The starting design is an 84-residue minibinder that lays its second and third helices against a DUF4254 domain-containing protein from Nocardia.

Target: MLRSARALAELHTRRAQVADPILIAEIDCRRGELIDDINEWVERELPGYRTGVALRTDVLGPMVDRMAGSWVAANRAIDRDGARSDTTHKHWYHLAELVDGYTDLVSGVATPPAR

Starting design: MSEKEERRRRKRKVVKKAKRKIENLEKKSENDPKAAPQNALLFPVFRFLFDSFIRRLEKYADKIKDEEDVEAFLFDVERVIDAI

In silico complex, binder last:
Amino acid sequence: MLRSARALAELHTRRAQVADPILIAEIDCRRGELIDDINEWVERELPGYRTGVALRTDVLGPMVDRMAGSWVAANRAIDRDGARSDTTHKHWYHLAELVDGYTDLVSGVATPPAR
Amino acid sequence: MSEKEERRRRKRKVVKKAKRKIENLEKKSENDPKAAPQNALLFPVFRFLFDSFIRRLEKYADKIKDEEDVEAFLFDVERVIDAI
Repeated sequence: MLRSARALAELHTRRAQVADPILIAEIDCRRGELIDDINEWVERELPGYRTGVALRTDVLGPMVDRMAGSWVAANRAIDRDGARSDTTHKHWYHLAELVDGYTDLVSGVATPPAR
Repeated sequence: MSEKEERRRRKRKVVKKAKRKIENLEKKSENDPKAAPQNALLFPVFRFLFDSFIRRLEKYADKIKDEEDVEAFLFDVERVIDAI
């Protein structure tokens, strides 16, 4: 998972730097592969965990992708608008919201379902 | 002088808080095996964020930047750490 999160952040960085729709589509395809890798890692490495009706583990990859993208956007805002700008603070606040949401979601995923 | 010292203190505080969050996740896994699945999902994400914060903070240390910009960055980073 850690390697996939780093790779997603690199893809989001590249995506922000290119305008060619073909290159953007290739980056987005590669992001989709990494998202699938994360979901498959969760299924493989957490045996005995059931996603029952409470939570589907296929949402974890997209959330990691969103956090990586938000991290990249927050850092670009510092570089473009400065660390003290309201726009920068809004991006960092959004990242904090995504982290809080991931933590909450994972708490439900890790709880064994009722028999 | 107290401004420079205060900023160093804030930097250490943020780094120490992030380290405590990671250490607490490791201790929960050791002390409660039922928490291990949660920590297996949380730890890689928090490790990614921590490593990324340290790299960005080192970038600021490598260049002479407006010290208020570093403090604003530390404020925003602490907000994210608090969400962990």

The binder's second helix presents Leu41, Leu42, Val45 and Phe48 to a largely nonpolar surface. Its third helix covers target Trp92 and Ala96, while its Asp66, Glu68 and Asp69 surround target Arg84. Every structure and outcome here is computed, and none rests on a binding measurement.

## Variant 1

F46Y, F48L, D66G and D76T: a far worse binder, by prediction. No reliable pose emerges, so only the old contacts offer clues. Leucine may cover target Ala5, Ala9 and Trp71 less fully than Phe48 does, and glycine cannot keep Asp66's salt bridge to target Arg84.

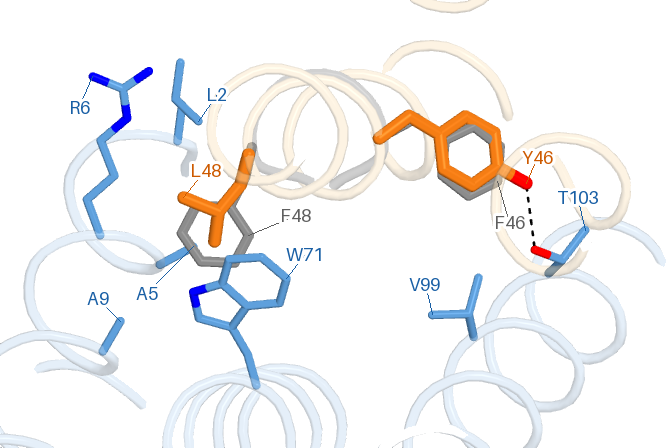
F48L and F46Y near target Ala5, Trp71 and Val99, with old side chains gray, new ones orange and target residues blue. The close-ups each come from a single predicted structure, whose polar contacts are dashed; the text counts only contacts that most of the models share.

## Variant 2

What V45N and D51V are predicted to do to binding is weaken it greatly. The pose is uncertain, but both edits seem mismatched: asparagine brings a polar amide to target Met67 and Tyr102, while valine removes the charge paired with target Arg6.

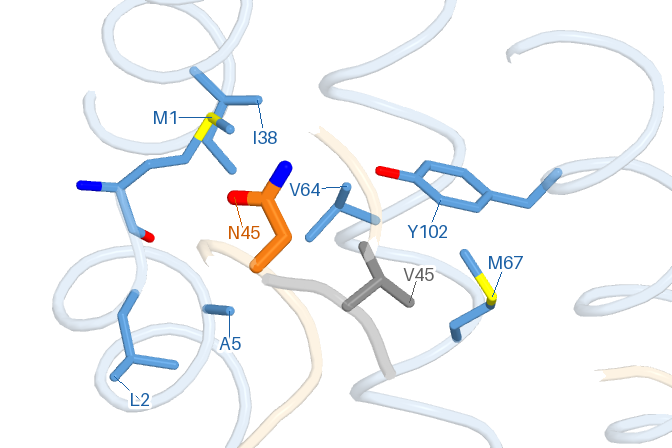
V45N beside target Val64, Met67 and Tyr102.

## Variant 3

Carrying L41V and D69Y, the binder is severely impaired in modelled binding relative to the starting design, and cannot be placed reliably. Valine may be too short for Leu41's pocket among target Val42, Leu46, Leu60 and Val106. Tyrosine forfeits a salt bridge to target Arg84.

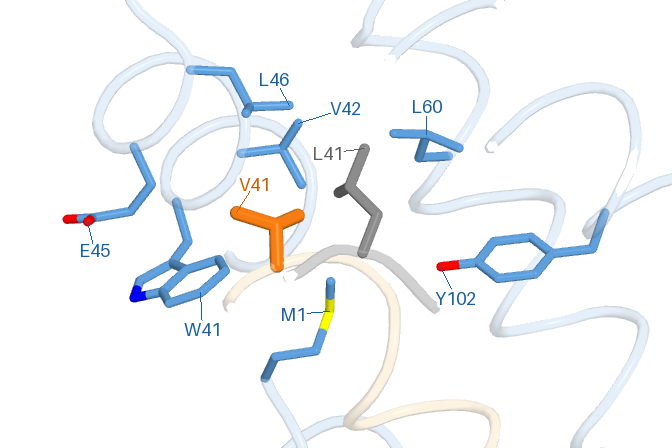
L41V among target Val42, Leu46 and Leu60.

## Variant 4

The set L41Q, R56V, D69N and V77H appears highly detrimental to predicted binding. With no dependable pose, plausible causes are polar groups at the Leu41 pocket and against target Trp92, and the removal of charges that paired with target Asp79 and Arg84.

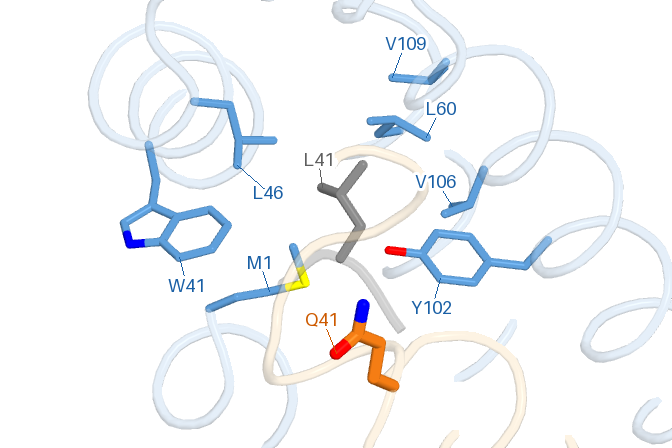
L41Q, laid onto the earlier design's pose, near target Leu46, Leu60 and Val106.

## Variant 5

F48M and F53Y: essentially no change in predicted binding. Both positions lose target Trp71, but Met48 keeps target Ala5 and Arg6, and Tyr53 keeps target Trp92. New hydrogen bonds, from binder Ser52 to target Trp71 and binder Arg56 to target Asn75, may compensate. The edits are not kept.

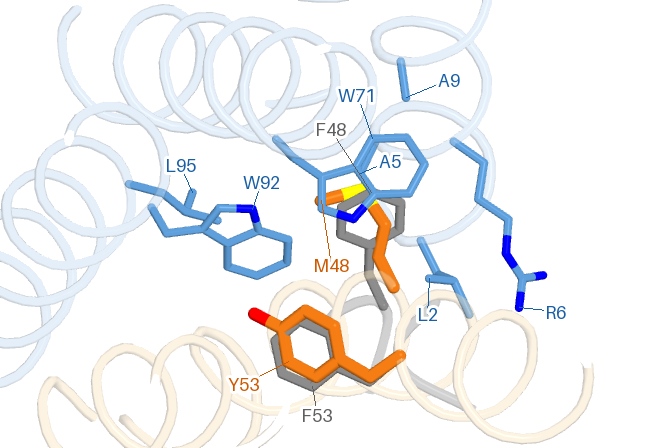
F48M and F53Y near target Arg6, Trp71 and Trp92.

## Variant 6

D51N and A83G are expected to weaken binding. Asn51 loses the salt bridge to target Arg6. Gly83 gains a backbone hydrogen bond to target Thr103, but lacks the methyl group that rested on target Ala96, Val99 and Asp100.

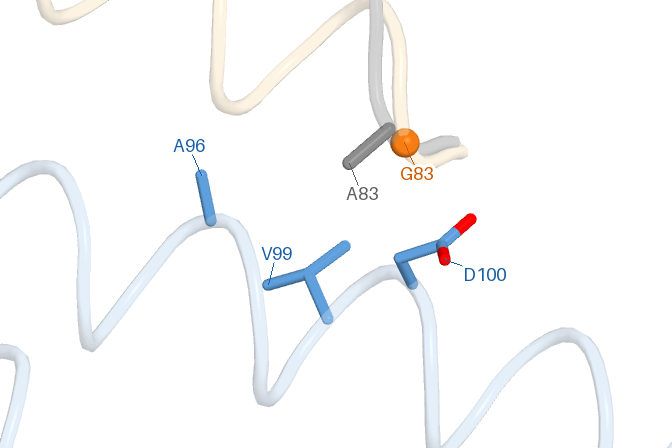
A83G opposite target Ala96, Val99 and Asp100.

## Variant 7

Carrying V45I, K59D, A72S and V77M, the binder improves on the starting design in predicted binding. The larger Ile45 retains target Met67 and Tyr102 and also reaches Met1 and Val64. On the third helix, Ser72 hydrogen-bonds to the backbone of target Ala83, and Met77 spans target Trp71 and Trp92. Position 59 makes no lasting contact. Fuller packing may help, though no edit is isolated. All four are carried forward.

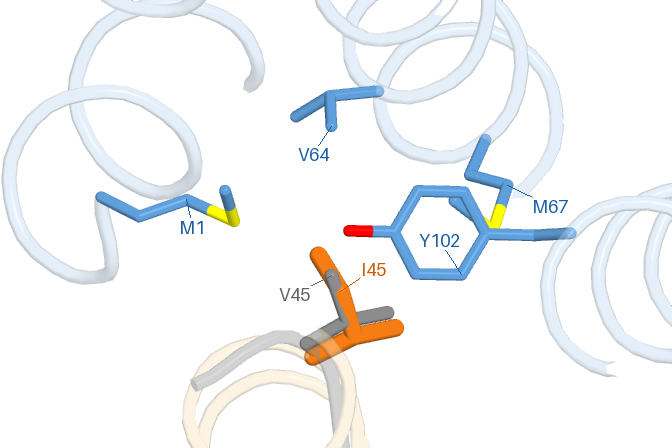
V45I against target Met1, Val64, Met67 and Tyr102.

## Variant 8

K34L with L41G appears very harmful to computed binding. Position 34 stays off the interface, so glycine is the likelier cause: it gives up leucine's packing against target Leu46, Leu60 and Val106 and only grazes Met1.

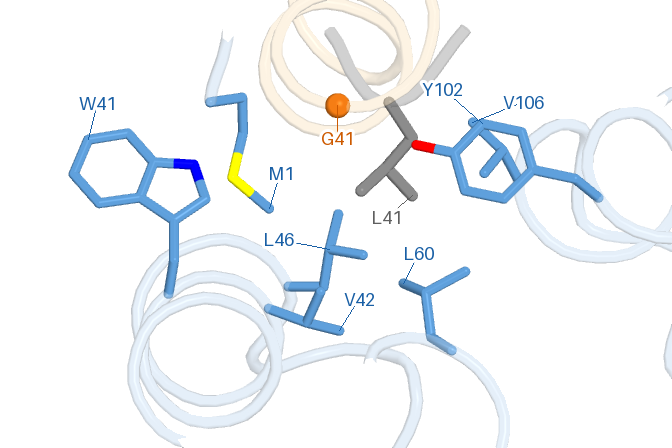
L41G near target Leu46, Leu60 and Val106.

## Variant 9

Q38H, F48Y, D76H and I84Y: a much poorer predicted binder, with no trustworthy pose. Tyr48 adds a hydroxyl where phenylalanine met target Ala5, Ala9 and Ala68. The histidines may disrupt hydrogen bonds from Gln38 to target Ser107 and Thr111, and from Asp76 to target His89.

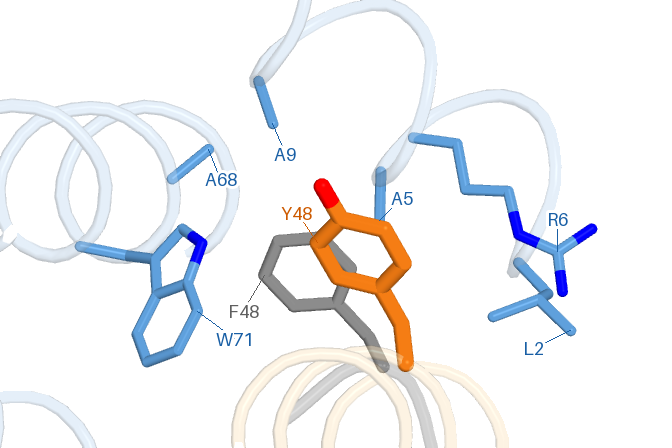
F48Y near target Ala5, Ala9 and Ala68.

## Variant 10

What A40L and L49T do to modelled binding is weaken it sharply. Leu40 rests on target Trp41, which alanine only brushed, but Thr49 loses leucine's contact with target Leu95. A shorter, more polar side chain may leave that surface poorly covered.

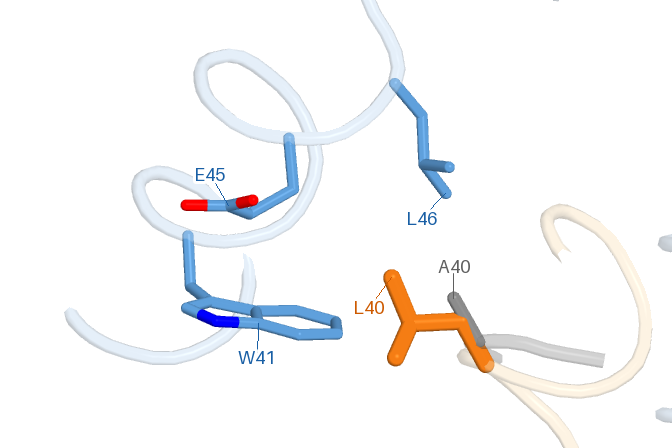
A40L beside target Trp41, Glu45 and Leu46.

## Variant 11

With P37L and P44D, predicted binding falls far below that of the best design so far. Asp44 gains hydrogen bonds to the backbone of target Arg3, Ser4 and Ala5, and Leu37 adds target Leu46 to its contact with Tyr49. However, binder Gln38, Leu41 and Leu42 lose target Ala110, Val106 and Thr103 respectively, suggesting that this end of the helix shifts.

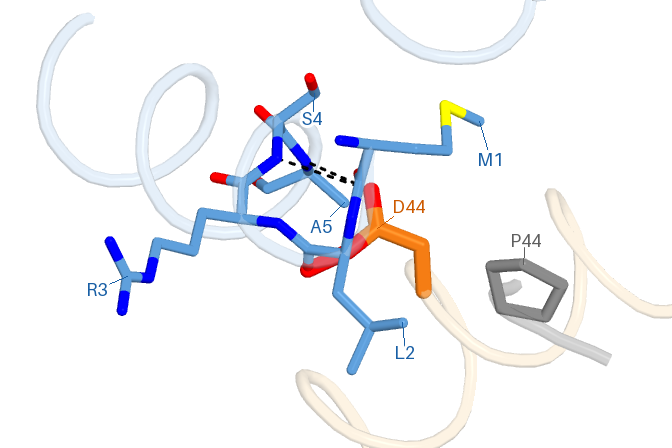
P44D beside target Arg3, Ser4 and Ala5.

## Variant 12

F43L with P44D appears beneficial to predicted binding. Where proline packed against target Met1 and Leu2, Asp44 again bonds to the backbone of target Arg3, Ser4 and Ala5. A carboxylate suits the exposed amide groups at the start of a helix. Position 43 has no stable target contact before or after.

Since P44D also occurs in variant 11, the accompanying edit evidently matters: P37L may do harm, F43L may help indirectly, or both. F43L and P44D join the best design so far.

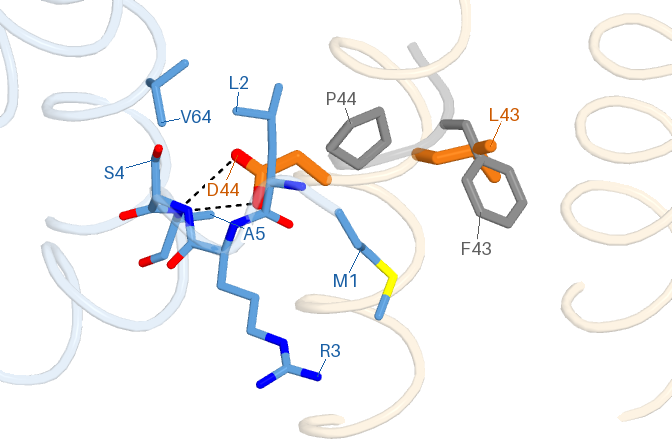
P44D and F43L near target Leu2, Arg3, Ser4 and Ala5.

## Variant 13

K34L and L49T: a far worse binder, as computed. Leu34 stays clear of the target, and Thr49 settles against target Trp71, while binder Leu41 loses target Val106 and its hydrogen bond to Tyr102. The local contacts explain little, although both variants containing L49T fare badly.

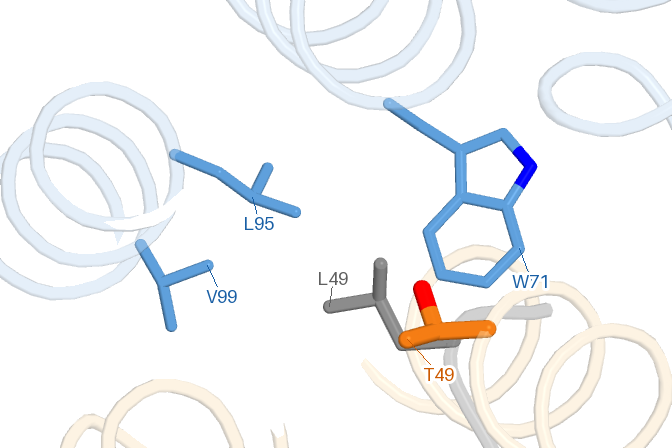
L49T near target Trp71, Leu95 and Val99.

## Variant 14

D44N, F48I, Y60F and R79L are predicted to weaken binding greatly. Neutral Asn44 loses aspartate's hydrogen bonds to the target backbone, and Ile48 meets only target Leu2, leaving the patch that phenylalanine covered. These seem likelier causes than Phe60, which leans on target Ile78, or Leu79, which keeps arginine's partners.

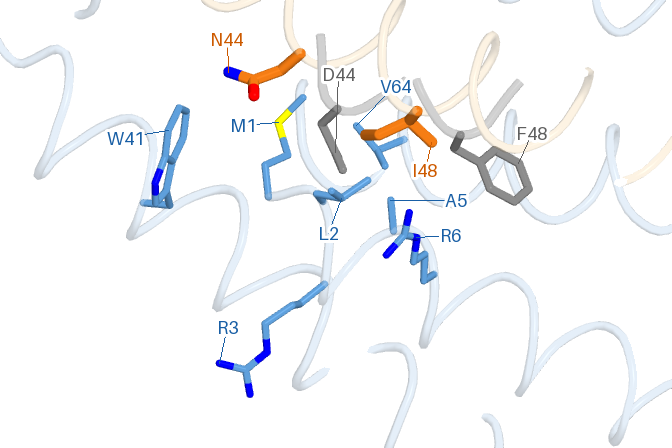
D44N and F48I near target Leu2, Arg3, Ala5 and Arg6.

## Variant 15

Carrying L42R and I45T, the binder is heavily impaired in modelled binding relative to the best design so far. Both positions lose target Tyr102, and Thr45 also loses target Val64. Charged or polar groups probably suit this hydrophobic surface poorly.

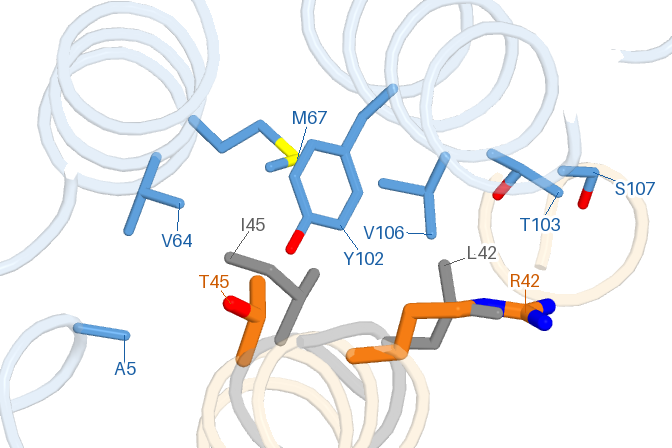
I45T and L42R near target Val64, Met67, Tyr102 and Val106.

## Variant 16

The set L41F, L42F, L49M and S72D appears strongly detrimental to predicted binding. Phe41 reaches target Met1, Ile38 and Val64, but neither new ring keeps target Val106. Asp72 trades a hydrogen bond to target Ala83 for one to His89, and binder Asp44 loses its bond to target Ser4. The bulkier rings may displace the helix.

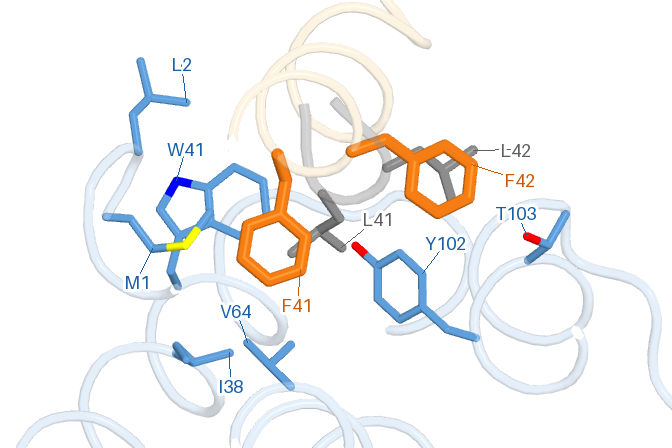
L41F and L42F near target Trp41, Val64 and Tyr102.

## The final design and its lessons

Variant 12 is the overall best and is predicted to bind far better than the start. It carries F43L, P44D, V45I, K59D, A72S and V77M.

Final design: MSEKEERRRRKRKVVKKAKRKIENLEKKSENDPKAAPQNALLLDIFRFLFDSFIRRLEDYADKIKDEEDVESFLFDMERVIDAI

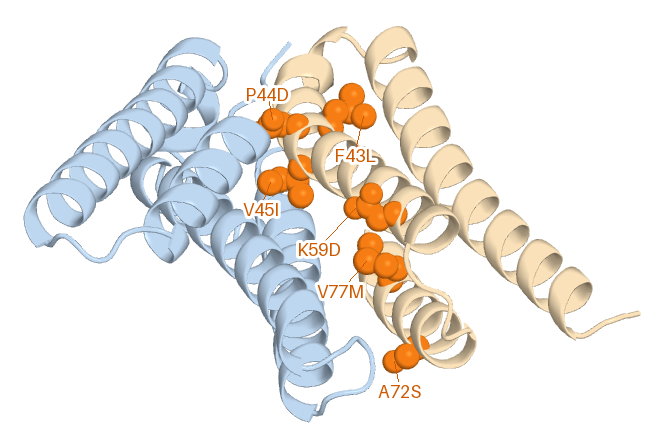
The final complex, with the target pale blue, the binder pale orange and side chains that differ from the start as orange spheres.

Because the edits come in groups, preferences at single positions are inferences. On the binder's second helix, the predictions favor leucines at 41 and 42 around target Val106, isoleucine at 45 against target Val64, Met67 and Tyr102, and aspartate at 44 facing the target's N-terminal backbone, alongside Pro37 and Leu43. Position 48 suits phenylalanine, with methionine tolerated in the company of Tyr53.

Further along, they favor binder Arg56 opposite target Asp79, acids at 66, 68 and 69 around target Arg84, and hydrogen bonds from Ser72 and Asp76 to target Ala83 and His89. Binder Phe73 and Met77 supply nonpolar cover for target Trp92.

The predictions disfavor variants that shrink or enlarge binder Leu41, put polar side chains at 41, 42, 45 or 49, or remove the charges at 44, 51, 56, 66 or 69. New contacts tend not to pay when they cost the binder its hold around target Tyr102 and Val106.